User: The target is an ArsR/SmtB family transcription factor from Kocuria.

Target sequence: MSTATLTHTSALSRLGHALSDDARTRILLALREAPARPSELAGALGVSKQVMSNQLACLRGCGLVTATAEGRNVWYVLAEPRLGQALGDLLELTLTLDPDCCSAEGCTCT

Starting binder sequence: QSASSRRLSRLMRNFASIFEDYLKRNPDADKEEKAAYFIQLAKTYRKIVKGSPEAREALDAFLREIAREYGLEKEYKKYEKQQ

Modelled complex:
Amino acid sequence: MSTATLTHTSALSRLGHALSDDARTRILLALREAPARPSELAGALGVSKQVMSNQLACLRGCGLVTATAEGRNVWYVLAEPRLGQALGDLLELTLTLDPDCCSAEGCTCT
Amino acid sequence: QSASSRRLSRLMRNFASIFEDYLKRNPDADKEEKAAYFIQLAKTYRKIVKGSPEAREALDAFLREIAREYGLEKEYKKYEKQQ
């Protein structure tokens, strides 16, 4: 009972950490739309190849994306089909939240 | 069965999930909009699956079946003829 609860808490906290970065969130939302190569993601998000490589490594290490090699190309997709739907649900929820959350004086959420 | 076969099955499910999510997000999309999105998505997956002829044939059969399921068969056939 308590062991299962700690495991679920740790997993959710890791997801929260992955989503706390603007670039990682934008990458996940882009992959919700279609598979993409790192160069395409870097171009779309306006970030360097090095930044994109680091962020994709983080997302891959967290199990949120997977890479599929095709020749010299590497294609990224969301790791699970349901992840895209879950991100959509989270987005819907957060769009109804107070936009000043985490930017208010005294907030320590960051 | 094989790692290659499981990878292809996962990609096909991923395709279906992305397209169904698109339809949920765009309930008012007309047939032309739906077809354009479907075809662009199909192009991407065809680039990913270039390995064995069997894998490519399986993907193509899947794409035709999904196009039929969502009423995009004519639009997808037109795209295929232009390739």
């Amino acid at each position: 009972m308590s062991t299962a609860t700690l495991t679920h808490t740790s997993a959710l906290s890791r997801l929260g950490h992955a989503l706390s970065d603007d670039a990682r969130t934008r990458i996940l939302l882009a992959l919700r739309e279609a598979p993409a190569r790192p160069s395409e993601l870097a171009g779309a998000l306006g970030v360097s190849k090095q930044v994109m490589s680091n962020q994709l490594a983080c997302l891959r290490g967290c199990g949120l994306v997977t890479a599929t090699a095709e020749g010299r190309n590497v294609w990224y997709v969301l790791a699970e089909p349901r992840l895209g739907q879950a991100l959509g649900d989270l987005l819907e929820l957060t769009l109804t939240l107070d936009p000043d959350c985490c930017s208010a004086e005294g907030c320590t959420c960051t | 069965q094989s790692a290659s076969s499981r990878r292809l099955s996962r990609l096909m499910r991923n395709f279906a999930s992305i397209f169904e999510d698109y339809l949920k997000r765009n309930p008012d999309a007309d047939k032309e909009e739906k077809a354009a999105y479907f075809i662009q998505l199909a192009k991407t997956y065809r680039k990913i699956v270039k390995g064995s002829p069997e894998a490519r044939e399986a993907l193509d059969a899947f794409l035709r079946e999904i196009a039929r399921e969502y009423g995009l068969e004519k639009e997808y056939k037109k795209y295929e003829k232009q390739q």

Advisor: The structures and binding effects that follow, however plausible, are computed rather than measured.

User: If R7A and T44F are made in the binder, is the candidate stronger or weaker?

Advisor: Much weaker, by prediction, so the starting design remains the incumbent. R7, in the binder's first helix, rests on the target's T68, and T44, in the second, on its P35 and W75. The candidate has no reliable docked structure. Lost reach at 7 or added bulk at 44 could be responsible.

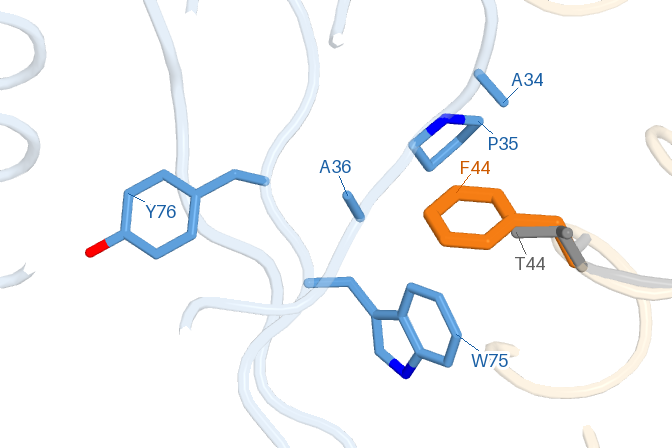
T44F overlaid on the earlier pose near target P35 and W75, with the old side chain gray, the new orange and target residues blue. The close-ups each come from a single predicted structure, whose polar contacts are dashed; a bond that most other predictions lack is treated as absent in the text.

User: Which direction does binding move with S17F, K24R and T44R?

Advisor: Upward in the prediction, making this the incumbent. In the first helix, F17 gives up serine's hydrogen bond to the target's P81 backbone but spreads its ring across P81, R82 and Q85, while R24 just grazes Q85. R44 still lies against target W75, and adds a hydrogen bond to the P35 backbone and a salt bridge with E40, despite the positive R37 nearby. Both the ring and the salt bridge may contribute.

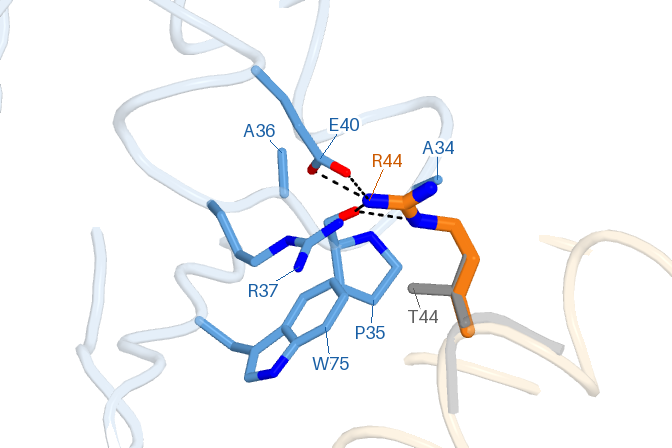
T44R beside target P35, R37, E40 and W75.

User: Do R7H and F17L make the association less stable?

Advisor: Yes, it is predicted to be less stable, and both are discarded. H7 loses arginine's contact with target T68. L17 reaches only the target's P81, letting go of R82 and Q85, which suggests leucine covers this patch less well than a broad ring.

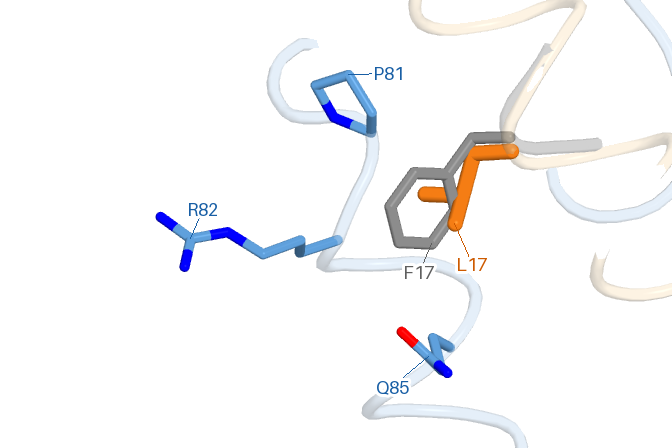
F17L beside target P81, R82 and Q85.

User: Does a candidate with R24N and I48K lose or gain affinity relative to the incumbent?

Advisor: It loses a great deal of predicted affinity and is set aside, with no convincing bound arrangement. R24 has only a marginal contact to lose, whereas I48, in the second helix, sits against the target's P35 and W75. Putting a charge on that nonpolar surface is a plausible cost, though it is not tested alone.

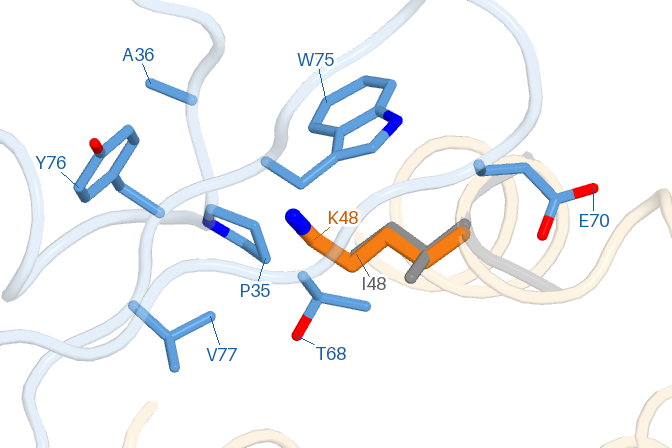
I48K overlaid on the earlier pose near target P35 and W75.

User: With R13L, Y45I and K47E, is binding tightened or loosened?

Advisor: Greatly loosened, by the look of the prediction, so the incumbent stays. R13, in the first helix, brushes target P81. In the second, Y45 leans on target P35, and K47 lies on W75 near the target's R37. An acid at 47 might seem suited to that positive neighbour, but the candidate finds no dependable placement, and the three effects cannot be separated.

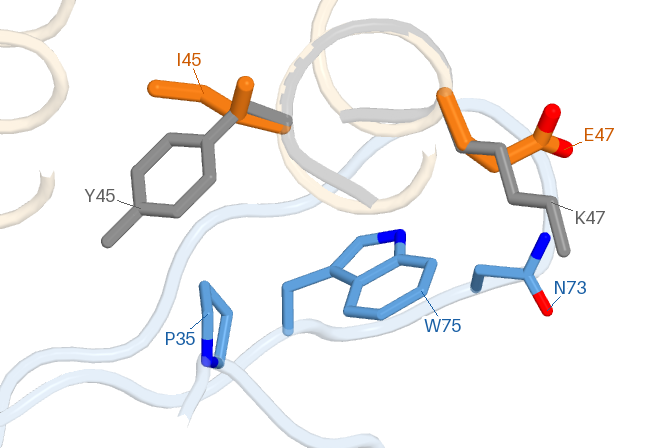
K47E and Y45I overlaid on the earlier pose near target P35, N73 and W75.

User: What do R7E and R44F do to the binder's affinity?

Advisor: They lower predicted affinity sharply and are rejected. No trustworthy complex emerges. Phenylalanine cannot supply R44's salt bridge to target E40 or its hydrogen bond to the P35 backbone. This is the second collapse with F44, but both also replace R7, which rests on target T68.

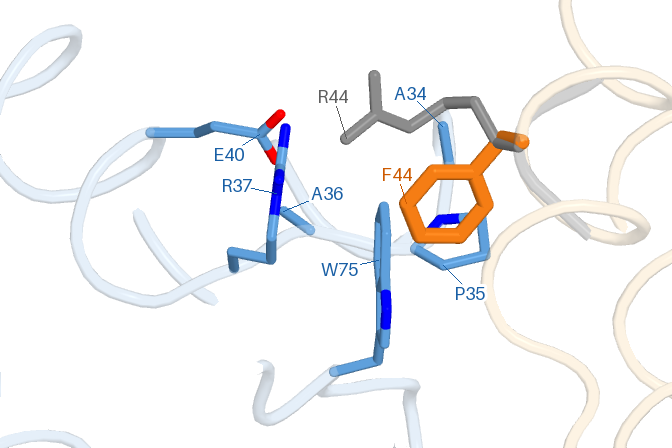
R44F overlaid on the earlier pose near target P35, R37, E40 and W75.

User: Would you call a candidate with N14L and R24A stronger or weaker?

Advisor: Far weaker, as modelled, and neither is kept. N14, in the first helix, touches the target's V77 and P81 and hydrogen-bonds to its L78 backbone. Leucine cannot make that bond, and alanine shortens a side chain that only skims target Q85. With the binder's position left uncertain, the contacts do not explain so large a loss.

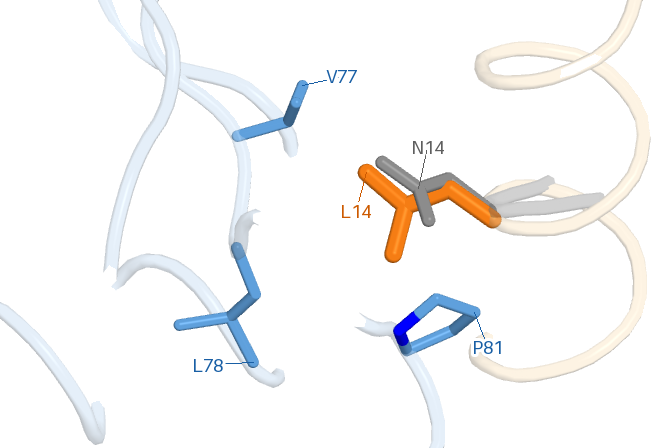
N14L overlaid on the earlier pose near target V77, L78 and P81.

User: Which way does binding move with Y37R and K47S?

Advisor: Strongly upward, by prediction, and this becomes the incumbent. The binder's new R37, in the second helix, keeps tyrosine's hydrogen bond to the target's E33 backbone and adds a salt bridge with that glutamate. S47 still touches target W75 but removes a positive charge from beside the target's own R37. A better charge match at both sites is the likely explanation.

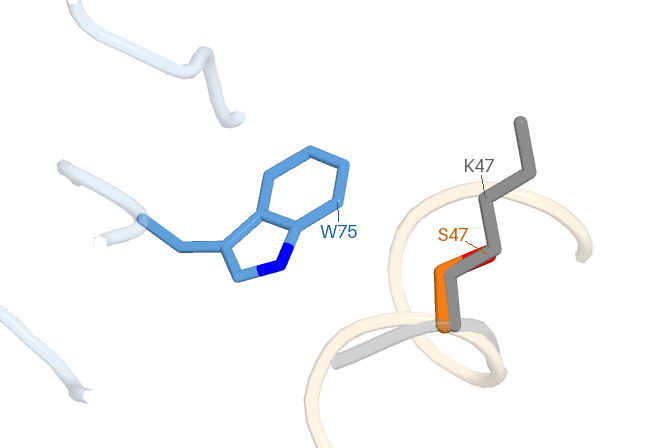
K47S beside target W75.

User: Do R10K and N14L destabilize the association?

Advisor: Yes, the computed association is less stable, so the incumbent holds. In the first helix, R10 only skirts target T66 and A79, while K10 hydrogen-bonds to T66 and the A79 backbone. L14 trades the bond to the target's L78 backbone for packing on V77 and P81. These reasonable-looking contacts leave the decline unexplained.

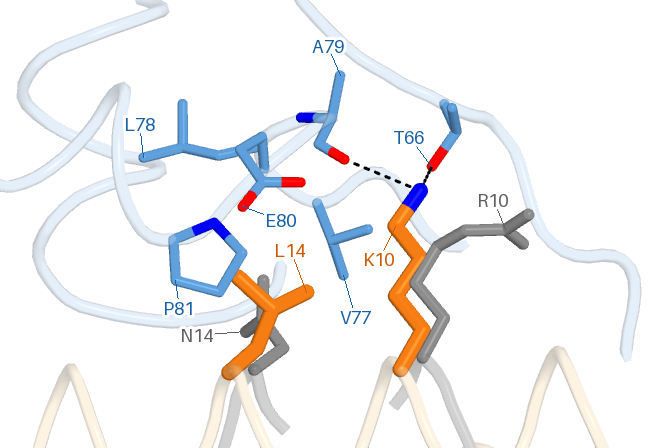
N14L and R10K beside target T66, V77, L78, A79 and P81.

User: Does the R10L and R24Y candidate lose or gain affinity?

Advisor: It loses predicted affinity and is dropped. L10 settles on target T66 and V77, and Y24 grazes D89 instead of Q85. The binder's R25, in the first helix, leaves target R32 and its salt bridge with E33 for Q85, G88 and a bridge with D89. Binder N14 also loses its bond to target L78. The new contacts apparently fail to repay the old.

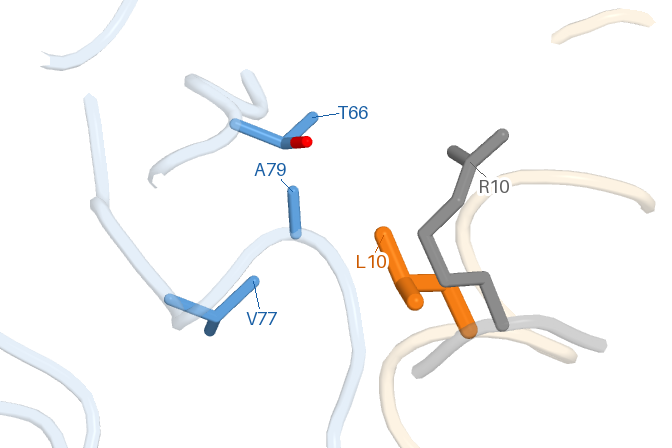
R10L beside target T66, V77 and A79.

User: With N14L and I18N, is binding tightened or loosened?

Advisor: Tightened, according to the prediction, and both enter the incumbent. L14 again exchanges the target L78 bond for packing on V77 and P81. Further along the first helix, N18 replaces isoleucine's contact with target E33 by a hydrogen bond to the R32 backbone. Binder F17 gains target R32 and G84 while leaving R82. Since N14L also appears in two losing candidates, its value may depend on its partner, or N18 may supply the gain.

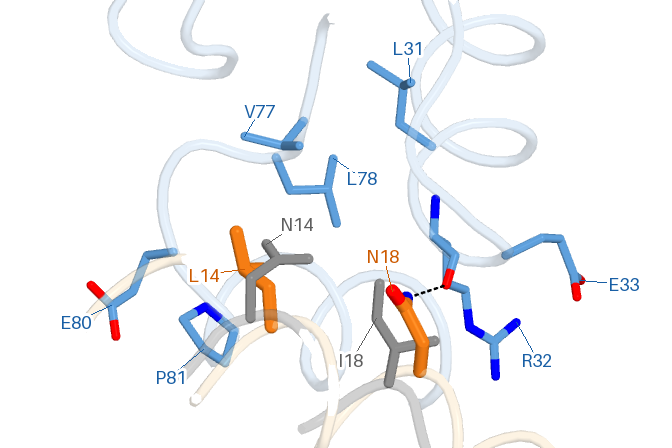
I18N and N14L beside target R32, E33, V77, L78 and P81.

User: What do L11F and F17I do to affinity?

Advisor: They lower it steeply in the prediction, leaving the incumbent in place. L11, in the first helix, scarcely reaches target V77, while F17 spans the target's R32, P81, G84 and Q85. The candidate has no credible docking. Branched isoleucine probably cannot stand in for that flat ring, though extra bulk at 11 may also matter.

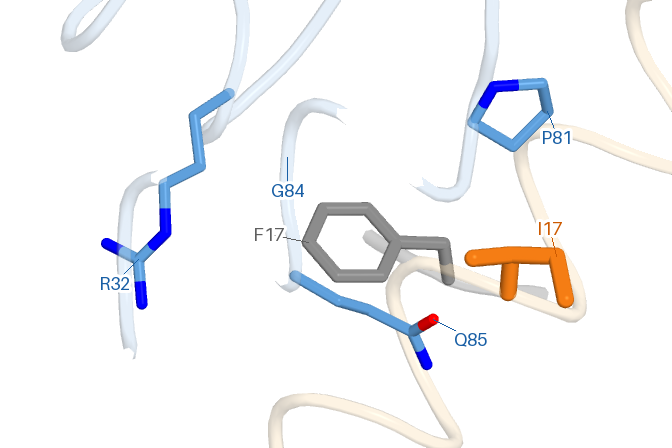
F17I beside target R32, P81, G84 and Q85.

User: If L14E and F17Y are made, is the result stronger or weaker?

Advisor: Much weaker, as computed, with no well-defined complex, so neither carries forward. E14 would bring a charge to the nonpolar V77 and P81 of the target. Y17 keeps the ring but adds a hydroxyl where phenylalanine fits among four target residues. Either could be costly, so tyrosine cannot be judged by itself.

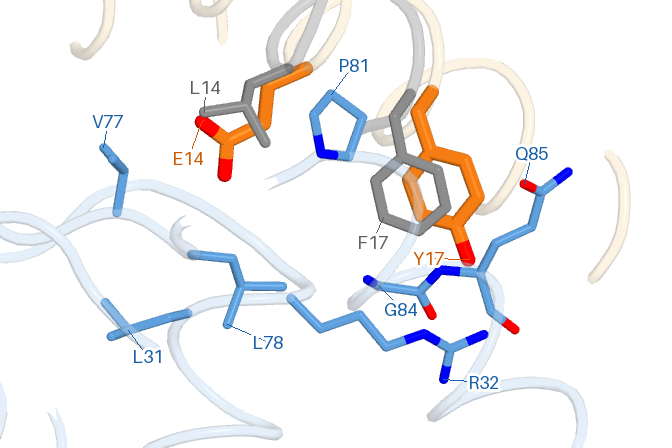
F17Y and L14E beside target R32, V77, P81, G84 and Q85.

User: In which direction do D21E and K50L move binding?

Advisor: Downward in the prediction, and the incumbent stands. E21, in the first helix, preserves aspartate's salt bridge with target R32, but binder F17 loses contact with target P81. The longer acid may shift the helix slightly. L50, in a loop, still touches target E70, although without a positive charge to complement it.

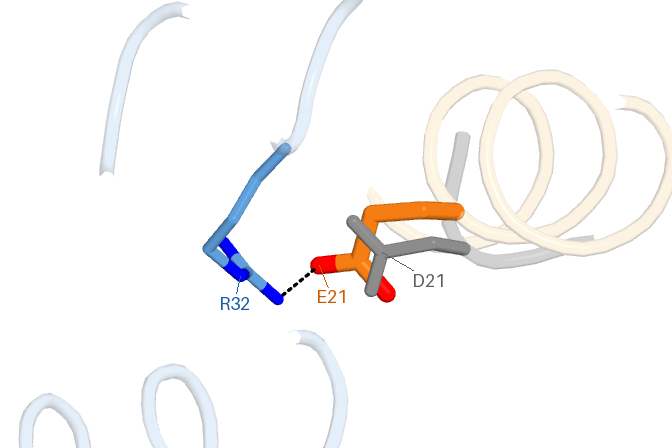
D21E beside target R32.

User: Do R13L and Y45L make the association less stable?

Advisor: Yes, far less stable by prediction, and they are discarded. In the incumbent, R13 forms a salt bridge with target E80, and Y45 rests on target P35. Leucines remove the charge and the ring, and no reliable binding geometry remains. Both candidates that change this pair fare badly, without showing which position matters more.

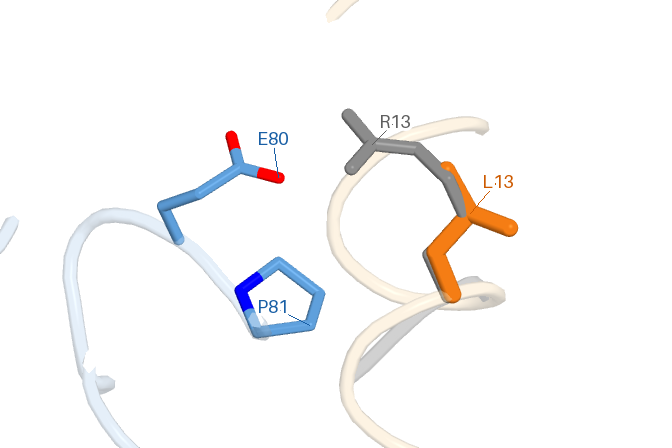
R13L overlaid on the earlier pose near target E80 and P81.

User: Does a candidate with D21E and R37V lose or gain affinity?

Advisor: It loses modelled affinity and is not retained. V37 makes no lasting target contact, forfeiting both the salt bridge and the backbone hydrogen bond to target E33. E21 still pairs with target R32, but binder F17 again comes away from target P81. That recurrence hints that aspartate's shorter reach suits this site.

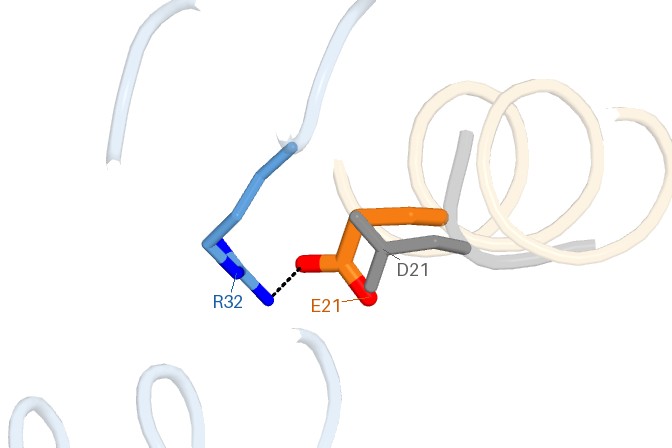
D21E beside target R32.

User: With R7H, R10K and R13E, is binding tightened or loosened?

Advisor: Seemingly neither; predicted binding is about level, so the incumbent is kept. H7 stays on target T68 and adds a hydrogen bond to it. E13 gives up the salt bridge with target E80 and merely brushes P81, but K10 takes over that bridge. This suggests E80 can be served from either turn of the first helix.

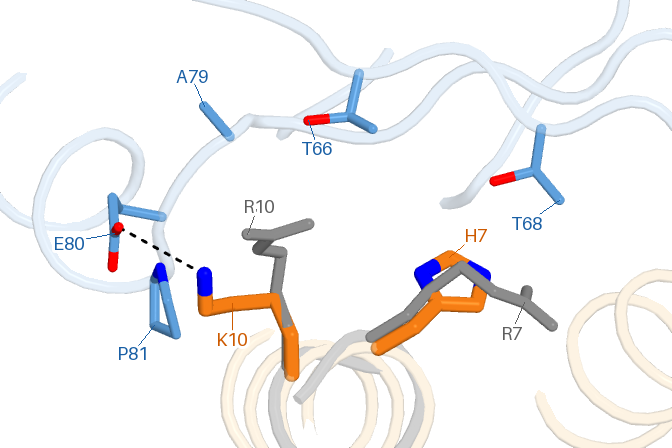
R10K and R7H beside target T66, T68, A79 and E80.

User: What do R7E, F17G and S47D do to affinity?

Advisor: They lower predicted affinity greatly, and none is adopted. E7 touches and hydrogen-bonds to target T68, and D47 remains on target W75. G17, lacking a side chain, retains only a faint touch on target Q85. A new salt bridge from binder R24 to target D89 does not rescue the candidate. The missing ring is the most evident cost, though the added acids may contribute.

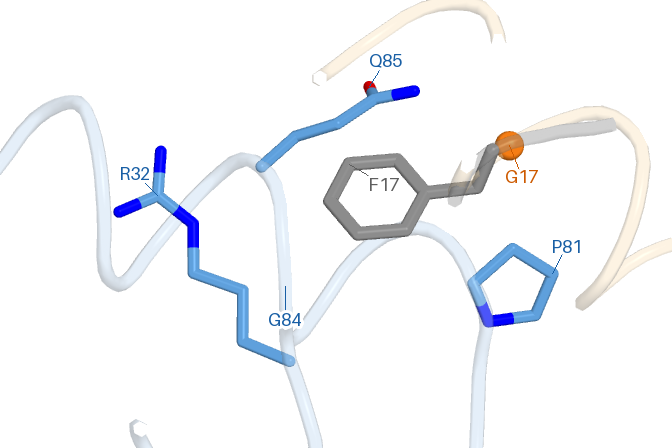
F17G beside target R32, P81, G84 and Q85.

User: Would F17V and L41F give a stronger or weaker binder?

Advisor: A far weaker one, by prediction, so the incumbent is unchanged. Valine is probably too short to cover F17's patch on the target, while F41 enlarges a second-helix side chain that already sits against target A34. The candidate has no dependable bound structure, and either substitution could be the cause.

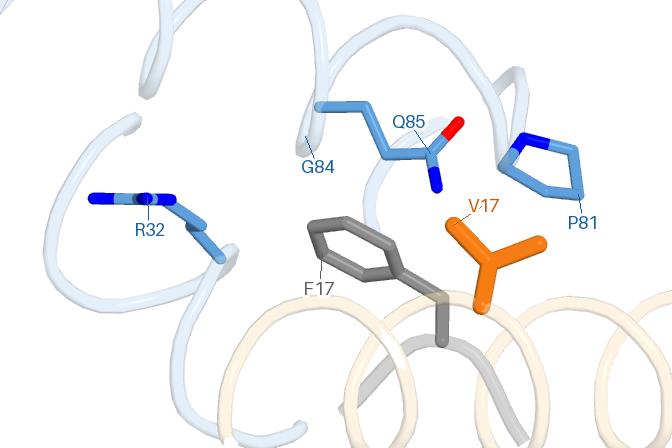
F17V beside target R32, P81, G84 and Q85.

User: Which design is best overall, and what does this target want from a binder?

Advisor: The best carries N14L, S17F, I18N, K24R, Y37R, T44R and K47S. It is predicted to bind far better than the starting design, with a confidently modelled interface.

Final sequence: QSASSRRLSRLMRLFAFNFEDYLRRNPDADKEEKAARFIQLAKRYRSIVKGSPEAREALDAFLREIAREYGLEKEYKKYEKQQ

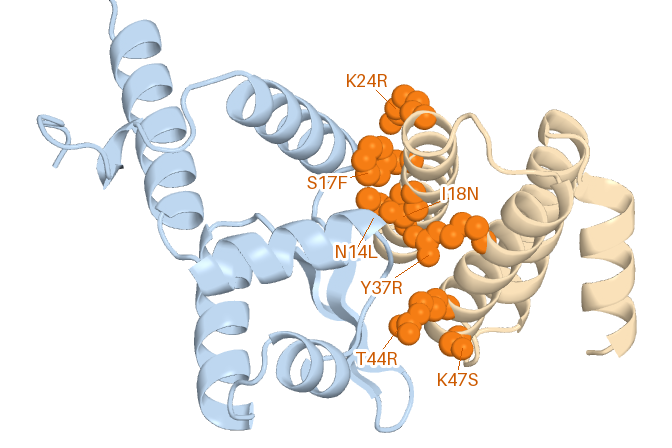
The whole final complex, with the target pale blue, the binder pale orange and side chains that differ from the start as orange spheres.

On the binder's first helix, the predictions favor phenylalanine at 17, covering target R32, P81, G84 and Q85. Around it they favor leucine at 14, on target V77 and P81, together with asparagine at 18, bonded to the R32 backbone. They also favor aspartate at 21 for target R32, arginine at 25 for E33, and a positive residue at 13 or 10 for E80.

On the second helix, they favor arginines at 37 and 44, which pair with target E33 and E40 while also hydrogen-bonding to the target's backbone. L41, Y45 and I48 provide nonpolar packing on the target's A34, P35 and W75, and a small, neutral serine suits 47, near the target's R37.

Substitutions always come in groups here, so these individual preferences are inferences. With that caution, the predictions argue against replacing F17, putting phenylalanine at 44, lengthening D21, stripping the charge from binder R37, or placing charges on the nonpolar contacts at 14 and 48.